# Designing an antibody Fv against a bacterial synthase

The target was a bacterial isopropylmalate/homocitrate/citramalate synthase, possibly a single domain of it.

Target sequence: MKGVEIVKAYYNSFNQKDWQGMLDLLDENIRHESNQGDVRVGKEKFTAFLQKMDESYEETLTDMVFLAEETGTRVAVEFVVNGIYKKGEEGLPEAHGQTYVLPAGAFLEVKDGKITRVTTYYNLTLWIELVSK

Starting Fv, numbered sequentially along each chain: VH: EVQLVESGGGLVQPGGSLRLSCAASGFTSGSPKMHWVRQAPGKGLEWVASIDPNLGITSYADSVKGRFTISADTSKNTAYLQMNSLRAEDTAVYYCARDRRVYIDRNNGWITVGIHYWGQGTLVTVSS VL: DIQMTQSPSSLSASVGDRVTITCRASQSVISYLAWYQQKPGKAPKLLIYSASSLESGVPSRFSGSRSGTDFTLTISSLQPEDFATYYCQQYLKTPLTFGQGTKVEIK

Predicted complex (target, then binder):
Amino acid sequence: MKGVEIVKAYYNSFNQKDWQGMLDLLDENIRHESNQGDVRVGKEKFTAFLQKMDESYEETLTDMVFLAEETGTRVAVEFVVNGIYKKGEEGLPEAHGQTYVLPAGAFLEVKDGKITRVTTYYNLTLWIELVSK
Amino acid sequence: EVQLVESGGGLVQPGGSLRLSCAASGFTSGSPKMHWVRQAPGKGLEWVASIDPNLGITSYADSVKGRFTISADTSKNTAYLQMNSLRAEDTAVYYCARDRRVYIDRNNGWITVGIHYWGQGTLVTVSS
Amino acid sequence: DIQMTQSPSSLSASVGDRVTITCRASQSVISYLAWYQQKPGKAPKLLIYSASSLESGVPSRFSGSRSGTDFTLTISSLQPEDFATYYCQQYLKTPLTFGQGTKVEIK
Repeated sequence: MKGVEIVKAYYNSFNQKDWQGMLDLLDENIRHESNQGDVRVGKEKFTAFLQKMDESYEETLTDMVFLAEETGTRVAVEFVVNGIYKKGEEGLPEAHGQTYVLPAGAFLEVKDGKITRVTTYYNLTLWIELVSK
Repeated sequence: EVQLVESGGGLVQPGGSLRLSCAASGFTSGSPKMHWVRQAPGKGLEWVASIDPNLGITSYADSVKGRFTISADTSKNTAYLQMNSLRAEDTAVYYCARDRRVYIDRNNGWITVGIHYWGQGTLVTVSS
Repeated sequence: DIQMTQSPSSLSASVGDRVTITCRASQSVISYLAWYQQKPGKAPKLLIYSASSLESGVPSRFSGSRSGTDFTLTISSLQPEDFATYYCQQYLKTPLTFGQGTKVEIK
């Protein structure tokens, strides 16, 4: 299966809230990176992240554009996040069920039919503005 | 417990120089920016300078550009303010200060939530 | 540069009064706005960060709010230990800027 097809399946599972479908596409030692933060390694940490995000946010991705280099091992995705902010955390604005529409992107690496890296970027300052109303 | 201790203040004539030091202890996470903030007698707070000790990026208030230099020695967890060409209007209590940072699961990393840590200040008097 | 205009410059109030201090930014600082309390001869103390988040150990009678570029610090029931000077400060970008301060005197 080409890398783009795997990445499309991954984000389709996300939009269906099929967390197990997402995890099944990941390498056991998946590297998870976001927004200049630290790296999480392994499915256990990725699962914990998904659980926390599901508790705090309800997000659906739209306007997805998938790009890949010639070998299909490196994939980039542009998308729009449509979200509901359900539960806050220290350092962020208080959650009141605010909705937001946020441009974002990701870079992924695919090897042997599994995603080995997911790096997600978005403008955190913009998100804070959108949920601070 | 986090502590910031300033030193190097004193009396100096106009046109003179002083070097302030700020020793920090008790930090357990992150590498927050260091700041100097001053307060003239009976006046409000004025930011003077900042340094990101990891990137070496510095910034200065217009009132001190070209005269003051902030630096840091990360091995000693110490920041410095070299003050040259001092003027009477530089007379103030000089506070050393540091950002507080909080870990954010959404960002998988740290963000700044303001200046939380302050020293008790060191007085600089510029007078003939 | 972002200018912070704070008002009033001083006020007198009785114990138990509701006190409101305002701060206006010359351009958007989003929610990167802090409030400090300073007592004579002491370093400033952080009260509020991110415009409305109460710093640990600060009494719940203190609160902060934002409306666009206007920020408000409220003390719901003034106590004798609250006489001090209060400063707002934006920390979105350098130069970091403080309001001019508001001196609160207990009548």

All structures and binding changes described here were predicted by computation rather than measured.

## Variant 1

Heavy-chain I104T, G109S and V113S were combined with light-chain S50T. In the starting design, the first reference, I104 lay against the target's E89, G91 and L92, while the other three only grazed the target.

Predicted binding was impaired, and no reliable pose emerged. Losing the isoleucine's hydrophobic surface may have mattered, but the four swaps could not be separated.

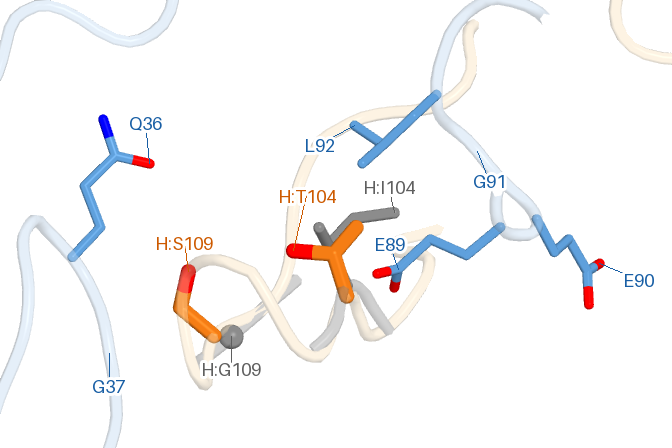
Heavy-chain I104T and G109S near target G37 and E89 to L92, with old side chains gray, new ones orange and target residues blue. These views use one predicted model apiece and draw its polar contacts as dashes; a bond that most other predictions lack is treated as absent in the text.

## Variant 2

Heavy-chain Y103T, R106P and N108D came with light-chain S53F. R106 rested on target Y57, Y122 and W127 and formed a salt bridge with E59. N108 hydrogen-bonded to target D38 and R40; Y103 and S53 made only glancing contact.

Per the model, these swaps probably lowered affinity, and the pose was uncertain. R106P was a plausible culprit, since proline lacks both arginine's charge and a backbone NH.

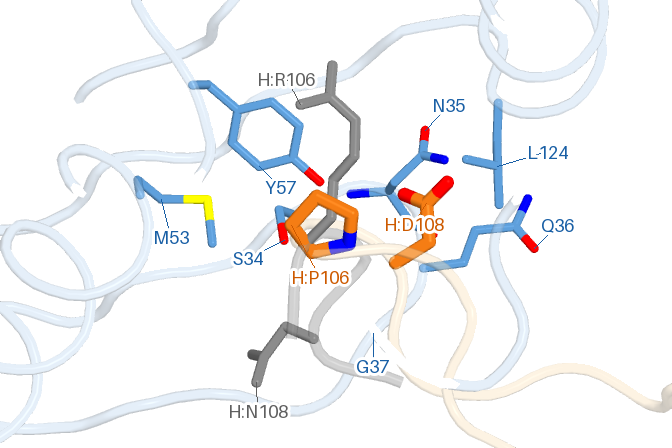
Heavy-chain R106P and N108D, laid onto the reference pose, near target S34 to G37, M53 and Y57.

## Variant 3

Light-chain S31I replaced a CDR-L1 serine that hydrogen-bonded to target S132.

The modelled interaction gained greatly in strength, and this variant became the reference. The isoleucine nestled against target P93 and I128, while heavy-chain I104 traded target G91 for L124. Covering this hydrophobic patch was probably worth more than the hydrogen bond.

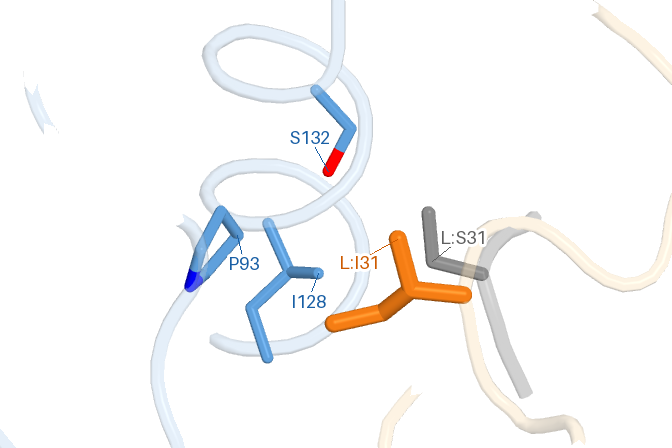
Light-chain S31I with target P93, I128 and S132.

## Variant 4

Light-chain I31M and Y49I altered the contact with target P93 and I128 and a framework hydrogen bond to target E90, respectively.

Against the reference, the variant ranked lower for predicted binding. Methionine kept P93 but missed I128, and the new isoleucine, lacking a hydroxyl, only brushed E90. Either loss could have been responsible.

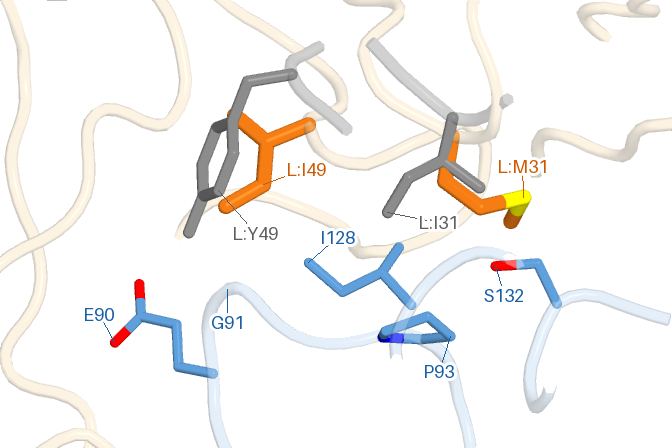
Light-chain I31M and Y49I with target E90, P93 and I128.

## Variant 5

Light-chain I31D put a carboxylate where isoleucine had met target P93 and I128.

Computed binding was severely impaired, with no dependable pose. A charge is costly to bury, and this nonpolar patch probably offered nothing in return.

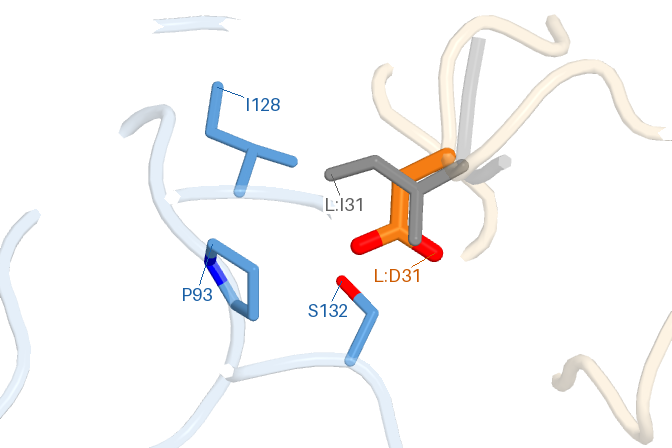
Light-chain I31D, laid onto the reference pose, beside target P93, I128 and S132.

## Variant 6

Heavy-chain N108D, now tried alone, changed the CDR-H3 residue hydrogen-bonded to target R40 and the backbone of D38.

The model suggested essentially unaltered affinity, so the reference stayed. Aspartate made a salt bridge with R40 but kept only the backbone-to-backbone bond with D38. The gain and loss may have cancelled.

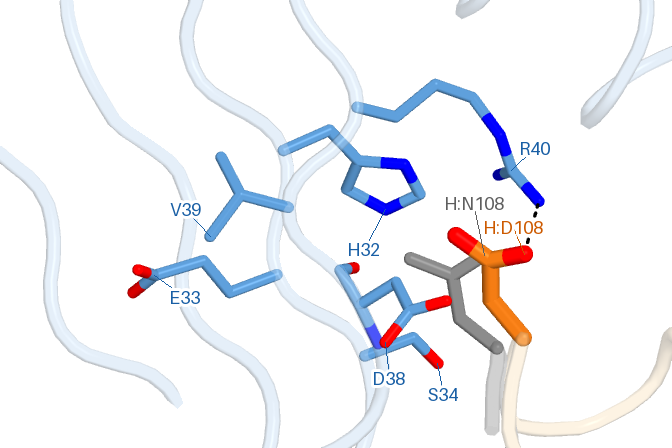
Heavy-chain N108D with target D38 and R40.

## Variant 7

Heavy-chain N108L and W110K replaced that same asparagine, bonded to target D38 and R40, and a tryptophan that skimmed D38.

The predicted interaction gained strength, making this the new reference. Leucine kept the backbone bond to D38 and settled against target H32, E33, S34 and F49, while heavy-chain Y103 gained packing on target R40. The lysine made no lasting contact. Leucine's packing was the likelier cause, although neither swap was isolated.

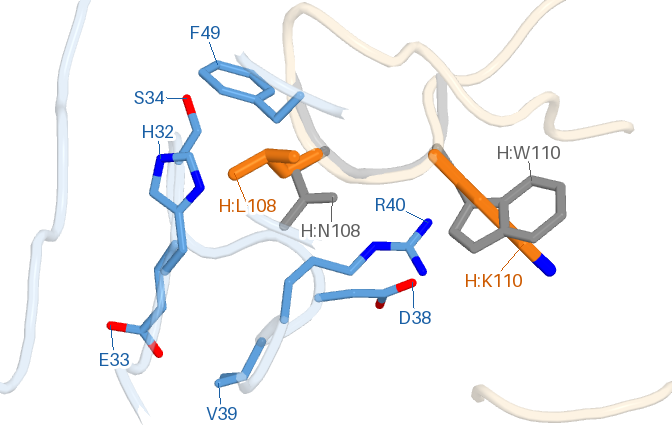
Heavy-chain N108L and W110K near target H32 to S34, D38 and F49.

## Variant 8

Heavy-chain R106K shortened the residue that lay among target Y57, Y122 and W127 and paired with E59.

The variant ranked below the reference for predicted binding. Lysine kept the aromatic contacts and added target L92 and L124, but lost the salt bridge. Positive charge alone was apparently insufficient without arginine's reach.

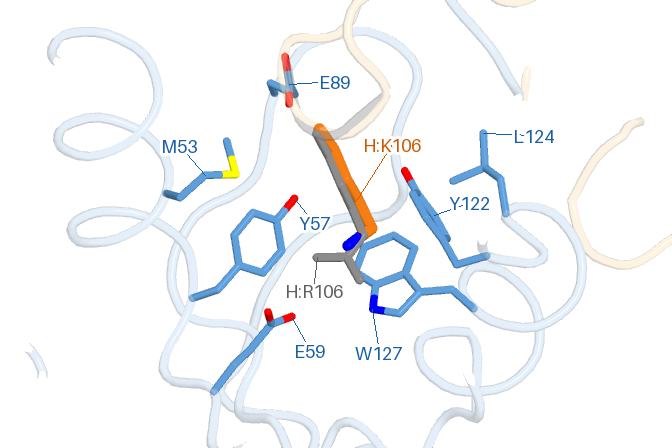
Heavy-chain R106K with target Y57, E59, Y122 and W127.

## Variant 9

Heavy-chain I111Y enlarged a residue that sat against target G91.

Modelled binding was greatly impaired. Tyrosine left G91 for target L124 and I128, and heavy-chain Y103 lost its packing on target R40. The ring may have crowded the interface, but the contacts did not explain so large a drop.

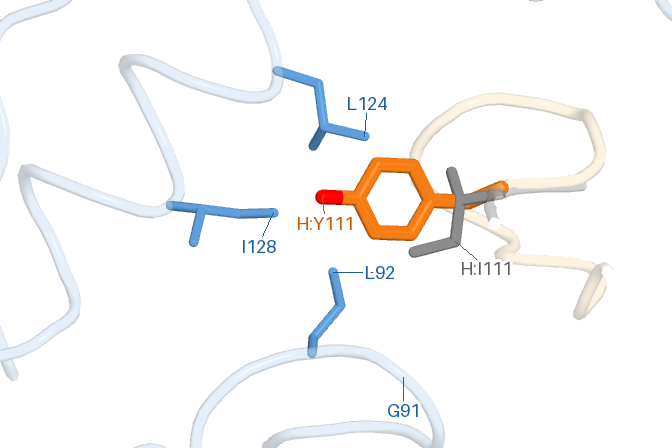
Heavy-chain I111Y with target G91, L124 and I128.

## Variant 10

Heavy-chain D105E lengthened an aspartate that formed a salt bridge with target K52 and a backbone hydrogen bond to E89, close to that residue's like charge.

Per the model, affinity probably changed little, and the swap was not kept. Glutamate paired with target R40 instead and lay along F49, K52 and M53. Exchanging one salt bridge for another seemed an even trade.

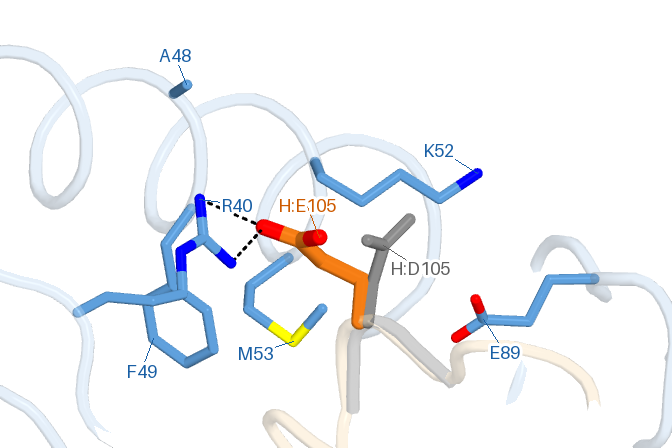
Heavy-chain D105E with target R40, F49, K52 and E89.

## Variant 11

Heavy-chain N107L accompanied light-chain L92F. The asparagine hydrogen-bonded to target N35 and touched L124, while the leucine just reached target T125.

The computed interaction lost strength against the reference. The new leucine contacted target Q36, Y122 and L124, and phenylalanine rested on T125. However, heavy-chain R106 lost its backbone bond to target Y122, and heavy-chain I104 left target E89. The added bulk may have displaced CDR-H3.

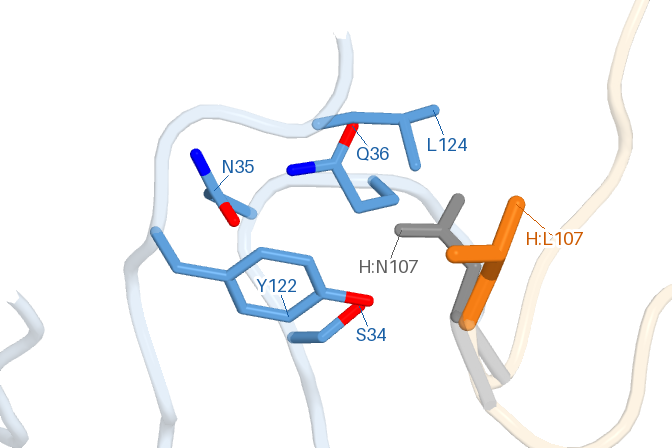
Heavy-chain N107L with target N35, Q36, Y122 and L124.

## Variant 12

Heavy-chain I104F, L108I and G109R joined light-chain I31T. I104 had contacted target E89, G91 and L92; L108, target H32 to S34 and F49; and I31, target P93 and I128. G109 only skirted target G37 and D38.

The variant ranked far below the reference for predicted binding and had no trustworthy pose. Reshaping three hydrophobic contacts at once probably spoiled the fit, though no single swap could be blamed.

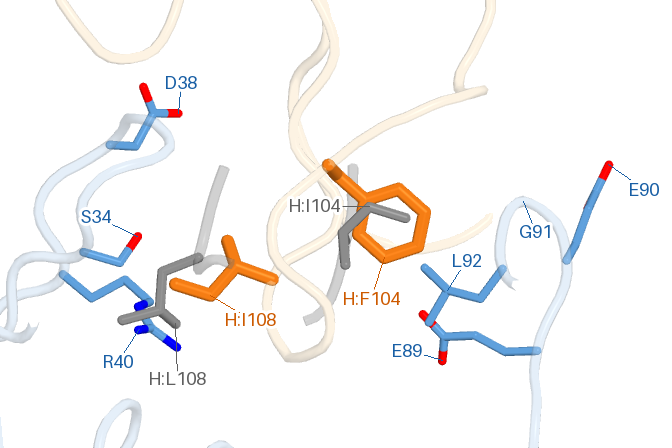
Heavy-chain L108I and I104F near target S34, D38 and E89 to L92.

## Variant 13

Heavy-chain Y103D and L108G were combined with light-chain I31V and Y32S. The tyrosines hydrogen-bonded to target R40 and T125, respectively, while L108 and I31 covered the patches around target F49 and I128.

Predicted binding was heavily impaired, and the pose was unresolved. Every swap shrank a contacting side chain, which likely removed too much packing surface.

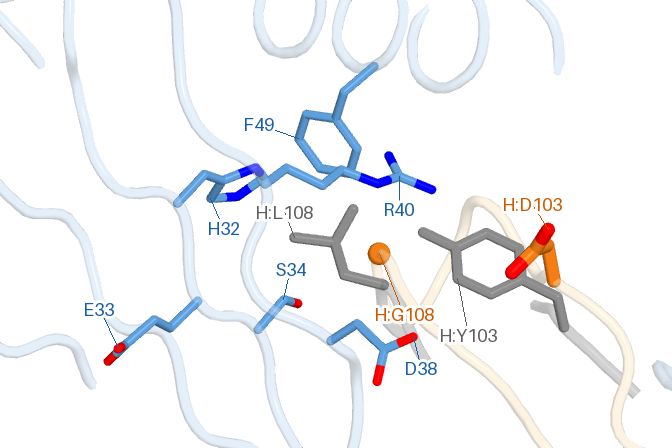
Heavy-chain L108G and Y103D near target H32 to S34, R40 and F49.

## Variant 14

Heavy-chain D105E, N107A and T112A came with light-chain Y32F. D105 paired with target K52, N107 bonded to target N35, and Y32 bonded to target T125. T112 had no persistent contact.

The model indicated higher affinity, and all four swaps entered the reference. Glutamate again paired with target R40, alanine 107 touched target Q36 and made a backbone bond to S34, and phenylalanine lay on target I128. Since D105E alone had been neutral, the gain probably came from the other swaps or their combination.

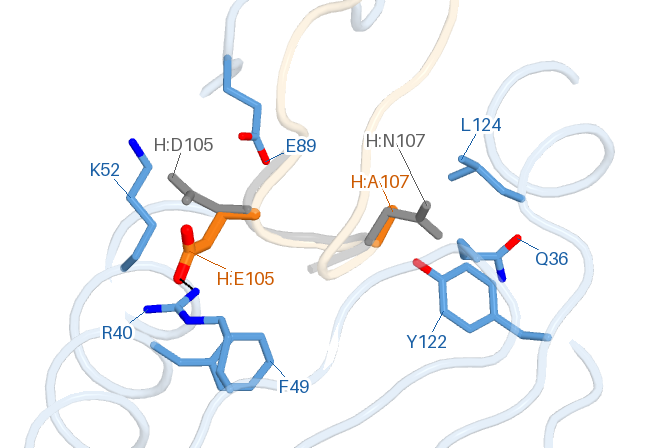
Heavy-chain D105E and N107A with target Q36, R40, F49 and K52.

## Variant 15

Heavy-chain Y103K and E105I were paired with light-chain I31R and Y49W. Y103 and E105 both engaged target R40, I31 covered target P93 and I128, and Y49 hydrogen-bonded to target E90.

The modelled interaction was far weaker than the reference's. Lysine brought a like charge near R40, and isoleucine could not keep the salt bridge. Arginine missed I128, and tryptophan touched E90 without the hydrogen bond. Any of these mismatches could have contributed.

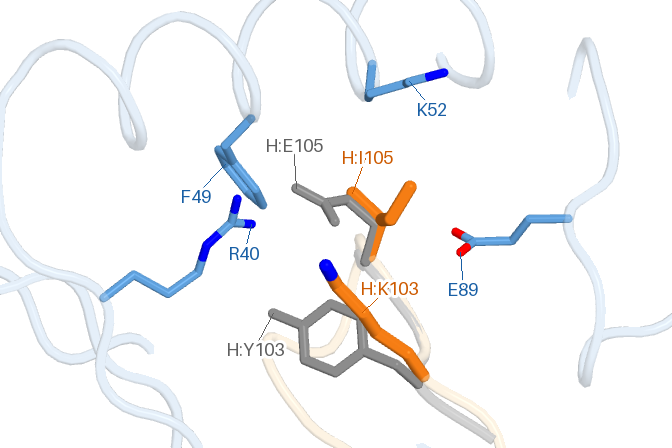
Heavy-chain E105I and Y103K with target R40, K52 and E89.

## Variant 16

Heavy-chain R100D reversed the charge of a residue that formed a salt bridge with target E90.

The variant ranked lower than the reference for predicted binding. Aspartate found no steady partner, and heavy-chain V102 and I111 lost their contacts with target E90 and G91. Light-chain S50 gained a hold on G91, apparently too little to replace the salt bridge.

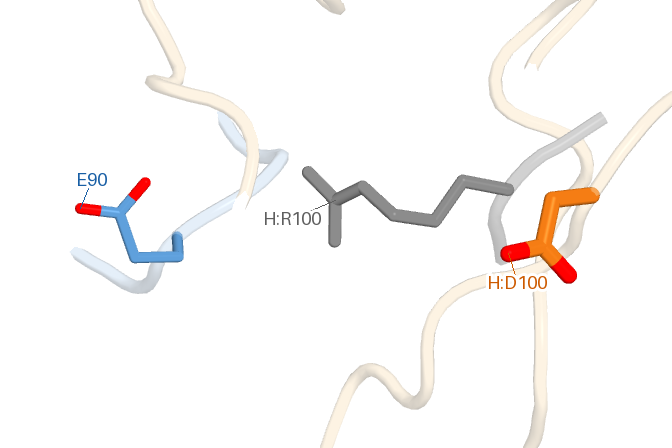
Heavy-chain R100D with target E90.

## The final design

Variant 14 was the best overall, with a confidently modelled interface and far better predicted binding than the start. It carried heavy-chain D105E, N107A, N108L, W110K and T112A, and light-chain S31I and Y32F.

Final sequence: VH: EVQLVESGGGLVQPGGSLRLSCAASGFTSGSPKMHWVRQAPGKGLEWVASIDPNLGITSYADSVKGRFTISADTSKNTAYLQMNSLRAEDTAVYYCARDRRVYIERALGKIAVGIHYWGQGTLVTVSS VL: DIQMTQSPSSLSASVGDRVTITCRASQSVIIFLAWYQQKPGKAPKLLIYSASSLESGVPSRFSGSRSGTDFTLTISSLQPEDFATYYCQQYLKTPLTFGQGTKVEIK

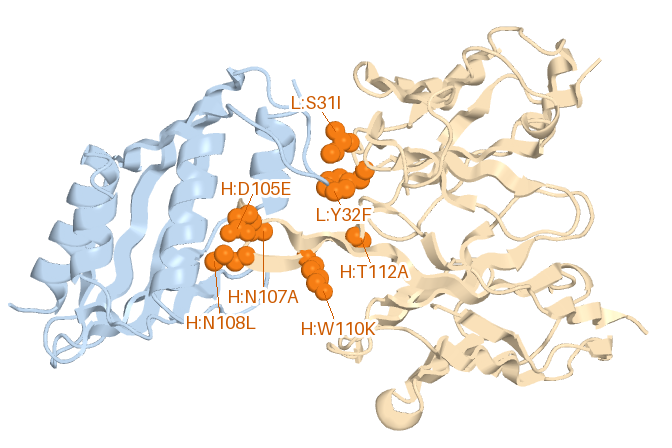
The final complex, with the target pale blue, the binder pale orange and side chains that differ from the start as orange spheres.

## What the target wanted

The predictions favored hydrophobic side chains at two patches. Light-chain I31, covering target P93 and I128 and flanked by light-chain I30 and F32, gave the clearest gain. Heavy-chain L108, against target H32 to S34 and F49, had less direct support.

They also favored complementary charges in CDR-H3: heavy-chain R100 for target E90, and heavy-chain R106 for target E59 and the nearby aromatics. Either acid served at heavy-chain 105, facing target K52 or R40. The best design also kept isoleucines at heavy-chain 104 and 111 against the target loop around G91, and a small residue at heavy-chain 107.

Single swaps argued against aspartate at light-chain 31 or heavy-chain 100, lysine at heavy-chain 106 and tyrosine at heavy-chain 111. Combined swaps suggested, less firmly, avoiding positive charge beside target R40 and preserving the hydrogen bond from light-chain Y49 to target E90.